Changing an antibody Fv against a Pseudomonas DUF3077 protein

The starting design was an antibody Fv that the prediction could not place reliably on its target, a DUF3077 domain-containing protein from Pseudomonas (possibly just one domain of it). All structures and binding outcomes here were computed rather than measured.

Target: MPLAPLDEQLRTTLHDASLNNQVACITLVSAAQKIDDEELCEALFRTVAILRSDAERLAALAREASRGRIRRKP

Starting design: VH: QVQLVQSGAEVKKPGASVKVSCKVSGYTISSAAIHWVRQAPGKGLEWMGGFNFYIGKIIYAQKFQGRVTMTEDTSTDTAYMELSSLRSEDTAVYYCATLGFGSVRRTSSYPWGQGTLVTVSS VL: QSVVTQPPSVSAAPGQKVTISCSGSSSNTRSFSASWYQQLPGTAPKLLIYDNNKRPSGIPDRFSGSKSGTSATLGITGLQTGDEADYYCGTHDLKSLIIVFGGGTKLTVL

The predicted pose of the binder on its target:
């Protein structure tokens, strides 16, 4: 079922933010694997874990928006 | 509450393949980060591979690279592990599990499946 | 092949404290995350400790974990007869992303 324009904008915004976090994680893991600084490596992996968790939550919100369970006020 | 429920025991001949299923309930499989771990009779735990939370991809243990395939079906929330070219040394209980690596989630349930005995004998 | 070492067994009396060590020998082991699992006889393993020292919900605080250098430690205080089980550490190497389990430790409560 098609969403109203503002609700579709909400859905795509949440979805795109989720994907942006996932792309960032790929880059940060690659960097962490290539550096010798163990403390920085561990800090990068902690950041990745946060971004992965946020990506999962944003994707869940996008799915709720696609079901009409989260709406934007016109 | 999250649960992992596996398919039943299997008896296979050497050279065959086995495919074990793991149904995730309580939340979506994409949130579970499923790993596969086996335990031969009287032996310890051996990691076979799984969904690495950090990179969002399945990674295999080197020992099983080339004969194991792990897949996930998001429409049924079911994970699968298929092991080919079975040998008697592959006789083990196979677990699907959430291992608690790399997550900052406040949810605190990291269950294991009940295990699936795979017996390889002639 | 595992390069993660645990003592094969430990024992202590009810009410006492025990520690179980988990030592890696990989050339890059300082960059790892440790977890601990309890396997009661005839059952699937259960997560006790993740991310070195965190407890999932439902695990009592008499179970604790720590990590120092290339090793990790599980501590159990106030031992109960129900704690008699096999205990495994798992290590997640942050560089290679490979997970390795230790060989396991059988805890006997005398």
């Amino acid at each position: 079922m098609p969403l109203a324009p503002l609700d579709e904008q909400l859905r795509t915004t949440l979805h795109d933010a989720s994907l942006n976090n996932q792309v960032a994680c790929i880059t940060l893991v690659s960097a962490a694997q290539k550096i010798d600084d163990e403390e920085l490596c561990e800090a990068l992996f902690r950041t990745v874990a946060i971004l992965r968790s946020d990506a999962e939550r944003l994707a869940a919100l996008a799915r709720e928006a696609s079901r009409g369970r989260i709406r934007r006020k016109p | 509450q999250v649960q992992l429920v596996q398919s039943g025991a299997e008896v296979k001949k050497p050279g065959a393949s086995v495919k074990v299923s793991c149904k995730v309930s309580g939340y979506t499989i994409s949130s579970a980060a499923i790993h596969w771990v086996r335990q031969a009779p009287g032996k310890g735990l051996e990691w076979m591979g799984g969904f690495n939370f950090y990179i969002g991809k399945i990674i295999y243990a080197q020992k099983f690279q080339g004969r194991v395939t792990m897949t996930e079906d998001t429409s049924t929330d079911t994970a699968y592990m298929e092991l080919s070219s079975l040998r008697s040394e592959d006789t083990a209980v196979y677990y699907c599990a959430t291992l608690g690596f790399g997550s900052v989630r406040r949810t605190s349930s990291y269950p294991w499946g009940q295990g699936t005995l795979v017996t390889v004998s002639s | 092949q595992s390069v993660v070492t645990q003592p094969p067994s430990v024992s202590a009396a009810p009410g006492q404290k025990v520690t179980i060590s988990c030592s890696g020998s990989s050339s890059n082991t300082r960059s790892f995350s440790a977890s601990w699992y309890q396997q009661l006889p005839g059952t699937a393993p259960k997560l006790l400790i993740y991310d070195n020292n965190k407890r999932p919900s439902g695990i009592p605080d008499r179970f604790s974990g720590s990590k120092s250098g290339t090793s990790a430690t599980l501590g159990i205080t106030g031992l109960q007869t129900g704690d008699e089980a096999d205990y495994y550490c798992g290590t997640h190497d942050l560089k290679s992303l490979i997970i390795v389990f230790g060989g396991g430790t059988k805890l006997t409560v005398l």

Numbering is sequential along each chain and follows no antibody scheme. Binder residues are marked heavy or light, and "the template" means the best design at that point.

1. Light L94W raised predicted affinity greatly over the start and became the template. Where the leucine design had no reliable placement, the new CDR-L3 tryptophan lay against Cys41, Glu42 and Phe45 on a target helix. Its broad ring plausibly anchored the Fv by covering the nonpolar surface of the cysteine and phenylalanine.

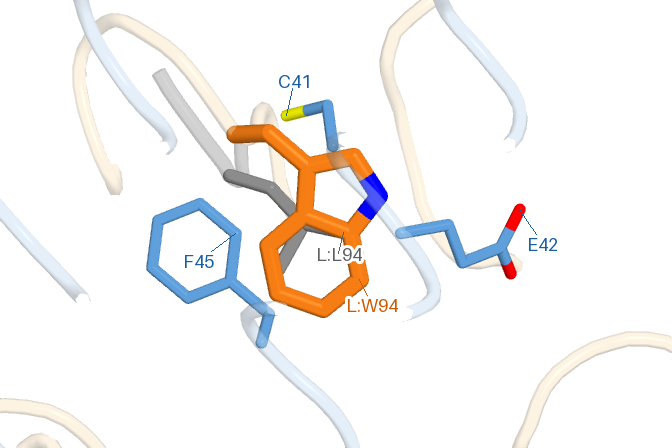
Light L94W beside target Cys41, Glu42 and Phe45, with the old side chain gray, the new one orange and target residues blue. In every panel, a dashed line is a polar contact in that particular model; the text follows the consensus of the predictions, so the two can differ.

2. Heavy I55D/V104M came out far behind in the prediction and was dropped. In the template, heavy Ile55 in CDR-H2 rested on target Val29, and heavy Val104 in CDR-H3 met target Ala49, Ile50 and Ser53. The variant could no longer be placed with confidence. A charge beside a valine could have been costly, as could a longer side chain against the helix, but the effects were not separated.

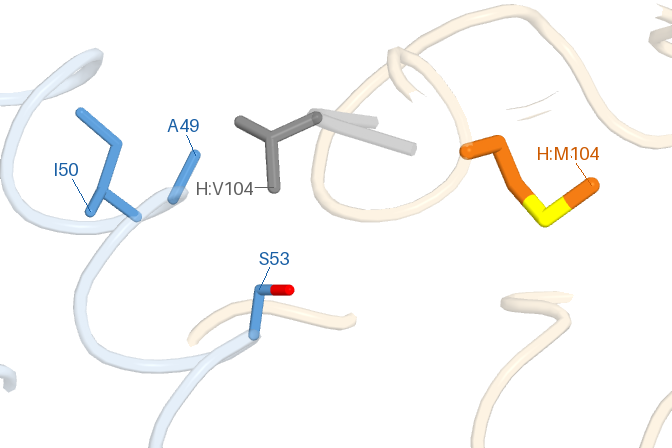
Heavy V104M laid onto the template's pose, with target Ala49, Ile50 and Ser53.

3. With heavy S108N/light S33F, the modelled interface improved, and both changes entered the template. Heavy position 108 in CDR-H3 made no consistent target contact as either residue. Light Ser33 in CDR-L1 had made none either, but phenylalanine reached target Glu42, Phe45 and Arg46, where a ring can cover both an aromatic neighbour and the carbon stems of charged side chains. That made it the likelier contributor, though it was not introduced alone. The gain came despite lost contacts from heavy Tyr54 to target Ala49 and heavy Val104 to target Ile50, and a lost salt bridge from light Lys67 to target Glu42.

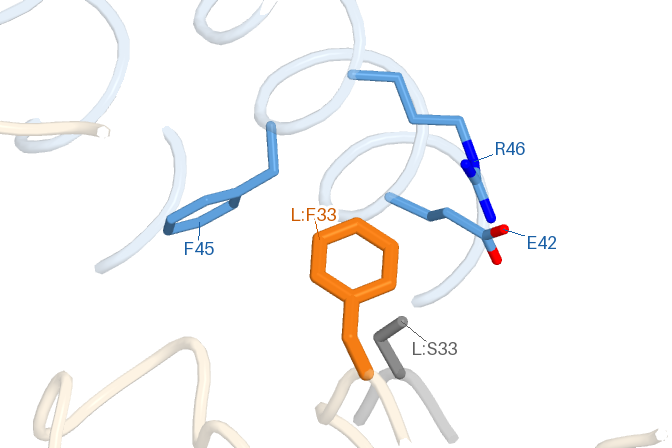
Light S33F with target Glu42, Phe45 and Arg46.

4. Heavy F53P/light F33Y gave much lower predicted affinity, so the template stood. Heavy Phe53 in CDR-H2 had lain against target Arg52 and formed a backbone hydrogen bond with it, while light Phe33 had covered target Glu42, Phe45 and Arg46. No dependable placement remained. Proline removes the aromatic ring and constrains the backbone, and tyrosine adds a hydroxyl that may be awkward to bury; either could have been responsible.

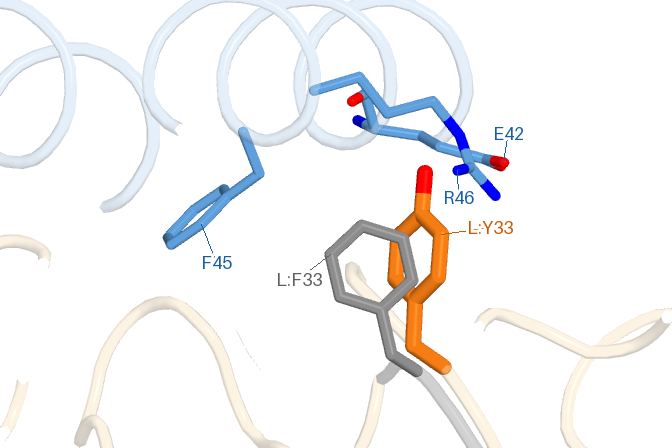
Light F33Y laid onto the template's pose, with target Glu42, Phe45 and Arg46.

5. Light D51E left predicted affinity about the same and was not kept. The CDR-L2 aspartate had formed a salt bridge with target Arg46, which glutamate preserved while adding a backbone hydrogen bond. Light Trp94 also reached target Glu38, and light Lys95 hydrogen-bonded to the backbone of target Gln33. The extra contacts brought no clear benefit, and either acid appeared to serve.

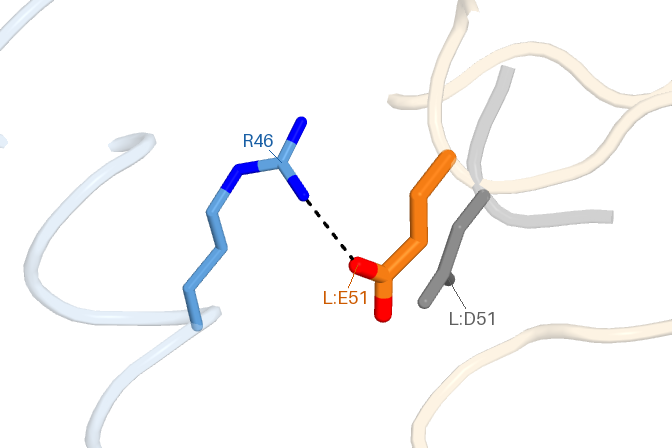
Light D51E with target Arg46.

6. Heavy S31E/G56D fell behind the template in the prediction. Heavy position 31 in CDR-H1 only grazed target Glu56, before and after. Heavy Gly56 in CDR-H2 had hardly reached target Arg52, whereas aspartate lay against it and formed a salt bridge; light Trp94 also gained contact with target Glu38. These gains do not explain the decline. Repulsion near target Glu56 or loss of glycine's flexibility might have outweighed them.

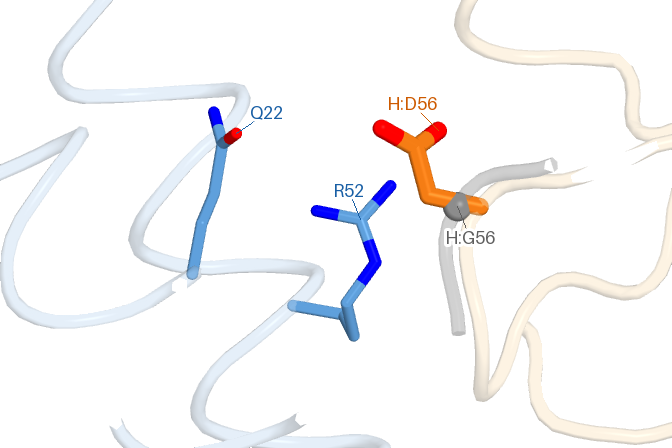
Heavy G56D with target Gln22 and Arg52.

7. Light W94H came out roughly level in the prediction, and tryptophan stayed. Histidine met the same target residues, Cys41, Glu42 and Phe45. Heavy Tyr54 regained target Ala49, light Lys95 hydrogen-bonded to the backbone of target Gln33, and heavy Arg106 no longer sat near the like-charged target Arg57. This template apparently did not need tryptophan's full bulk.

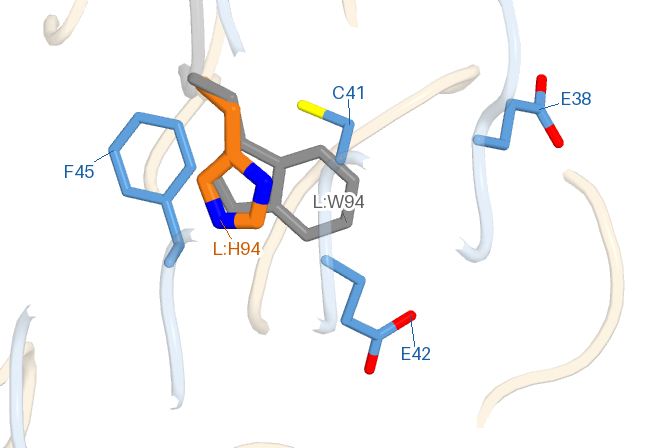
Light W94H with target Glu38, Cys41, Glu42 and Phase45.

8. With heavy S30L/light D51A, the modelled interface deteriorated, and neither change was kept. Heavy Ser30 in CDR-H1 had hydrogen-bonded to target Glu56, and light Asp51 had paired with target Arg46. The nonpolar replacements merely brushed those partners. Losing polar interactions probably hurt, although the share of each change was unresolved.

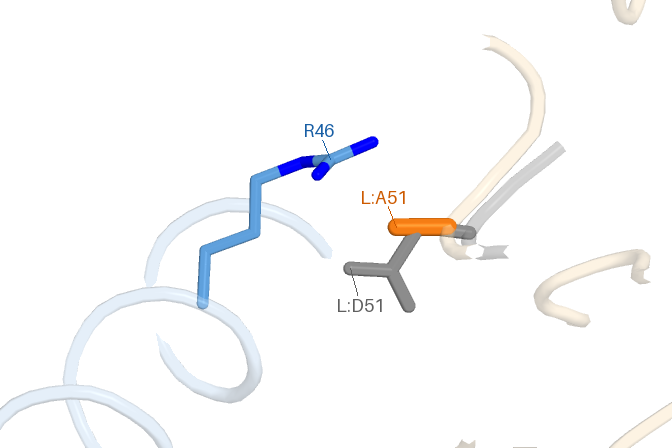
Light D51A with target Arg46.

9. Light D51L lowered predicted affinity, leaving the template as it was. The salt bridge to target Arg46 disappeared, and leucine only skimmed target Glu42. Light Phe33 shifted from target Phe45 and Arg46 toward Cys41. New contacts from heavy Phe101 to target Phe45 and light Asn52 to target Glu38 did not compensate, nor did separating light Lys54 from target Arg46. Together with variants 5 and 8, this suggested that an acid here helped hold the light chain in register.

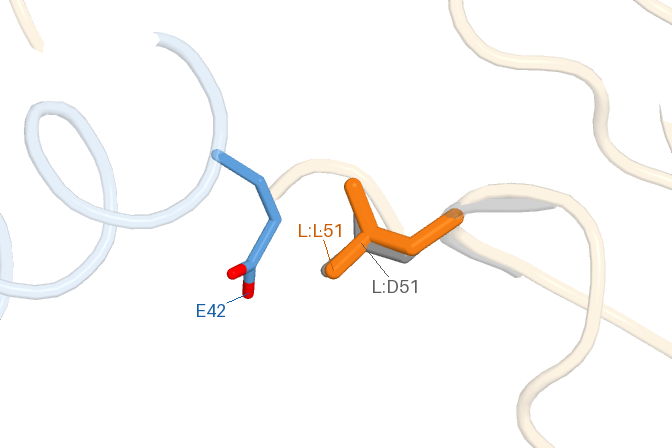
Light D51L with target Glu42, the old binder laid onto the new pose.

10. Heavy F51P/F53E sent predicted affinity far lower and was discarded. Heavy Phe51 had been only marginally in touch with target Arg52, while heavy Phe53 had supplied packing and a backbone hydrogen bond. The variant had no trustworthy placement. Proline may have distorted CDR-H2, or glutamate may have been a poor substitute for the ring despite the nearby arginine. As in variant 4, heavy Phe53 was not changed alone.

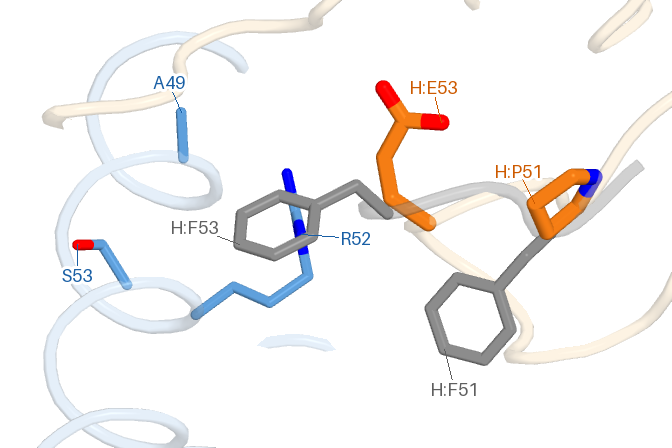
Heavy F51P/F53E with target Ala49, Arg52 and Ser53.

11. Light W94L came out ahead in the prediction and became the template. The restored leucine covered target Cys41, Glu42 and Phe45, as tryptophan had. Light Arg30 gained a salt bridge to target Glu38, light Lys67 recovered its bridge to target Glu42, and heavy Tyr54 returned to target Ala49. With light Phe33 now on the same patch, the smaller residue may have let the surrounding loops settle better. A change that helped earlier was thus worth retesting once its surroundings had changed.

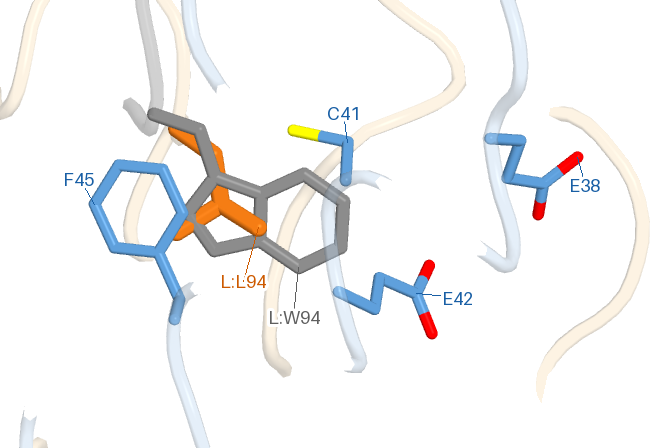
Light W94L with target Glu38, Cys41, Glu42 and Phase45.

12. With light S31D, the modelled interface deteriorated sharply, so serine stayed. This CDR-L1 serine had sat against target Cys41, and with aspartate the Fv's position became uncertain. Target Asp37, Glu38, Glu39 and Glu42 make that stretch strongly acidic, so charge repulsion was a likely cause.

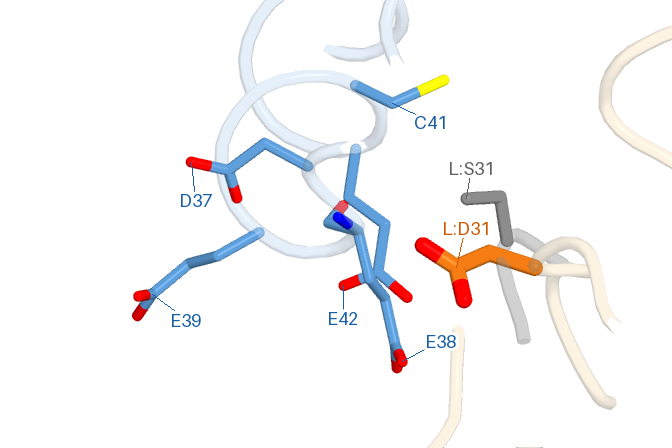
Light S31D with target Asp37, Glu38, Glu39, Cys41 and Glu42.

13. Light F33E landed far behind the template in the prediction. Phenylalanine had spanned target Glu42, Phe45 and Arg46, but glutamate found no lasting partner. Light Asp51 also lost its packing and salt bridge with target Arg46, and heavy Phe53 lost target Ser53. This single change supported an anchoring role for the ring, though placing an acid near target Glu42 may have added to the damage.

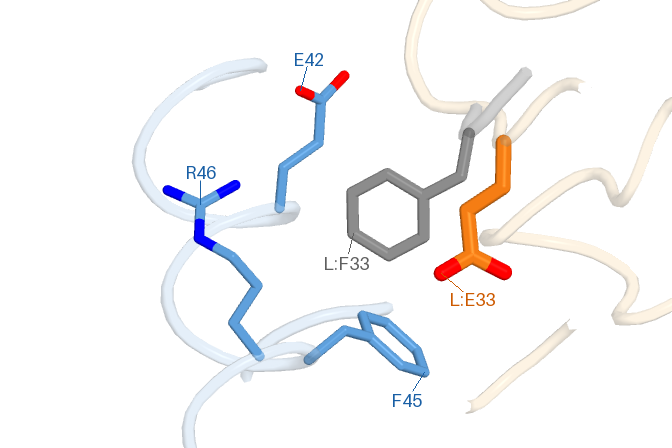
Light F33E with target Glu42, Phe45 and Arg46.

14. For light L94F, predicted affinity was lower, and leucine was retained. Both residues contacted target Cys41, Glu42 and Phe45, but light Asp51 lost its packing against target Arg46. The contacts explain little here. Still, given the tryptophan and histidine results, branched leucine seemed to fit better than a flat ring once light Phe33 was present.

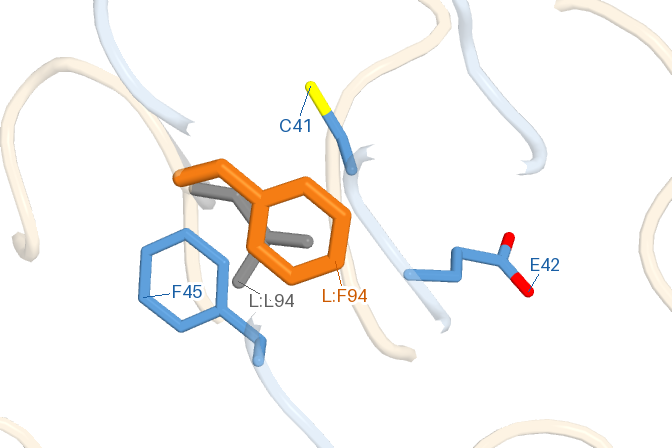
Light L94F with target Cys41, Glu42 and Phe45.

15. Heavy I55A made little difference to predicted affinity and was not adopted. Isoleucine's contact with target Val29 gave way to a backbone hydrogen bond with target Arg52, and light Asp51 again lost its packing against target Arg46. The large side chain looked dispensable, so its loss alone probably did not explain variant 2.

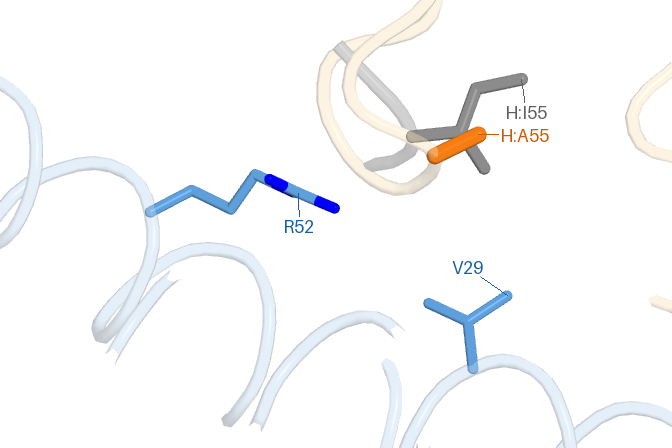
Heavy I55A with target Val29 and Arg52.

The best design overall was variant 11, which came out far ahead of the start in the prediction and had a confidently modelled interface. Because light position 94 had reverted, it differed from the start only by heavy S108N/light S33F.

Final design: VH: QVQLVQSGAEVKKPGASVKVSCKVSGYTISSAAIHWVRQAPGKGLEWMGGFNFYIGKIIYAQKFQGRVTMTEDTSTDTAYMELSSLRSEDTAVYYCATLGFGSVRRTNSYPWGQGTLVTVSS VL: QSVVTQPPSVSAAPGQKVTISCSGSSSNTRSFFASWYQQLPGTAPKLLIYDNNKRPSGIPDRFSGSKSGTSATLGITGLQTGDEADYYCGTHDLKSLIIVFGGGTKLTVL

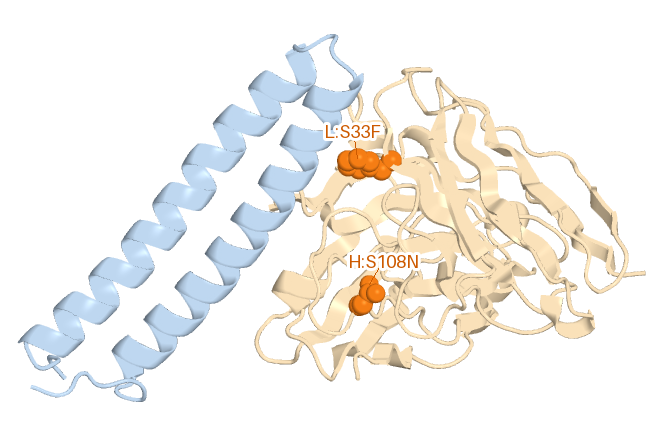
The whole final complex, with the target pale blue, the binder pale orange and the side chains that differ from the start as orange spheres.

The predictions favored nonpolar cover over the target helix from Cys41 to Arg46, with phenylalanine at light 33 and, alongside it, leucine at light 94. Light Leu97 and heavy Tyr54 also gathered around target Phe45. Complementary charges bordered this patch: an acid at light 51 for target Arg46, and light Arg30 and framework Lys67 facing the region of target Glu38 and Glu42. Light Lys95 hydrogen-bonded to the target backbone around Gln33, while the aromatic heavy Phe53 and Tyr54 engaged target Ala49 and Arg52, though none of these three was tested singly.

The predictions disfavored acids at light 31 or 33 and a nonpolar residue at light 51. Variants with proline in CDR-H2 also fared badly, with the caveat that each carried another change. Extra bulk or an additional salt bridge did not by itself ensure higher predicted affinity.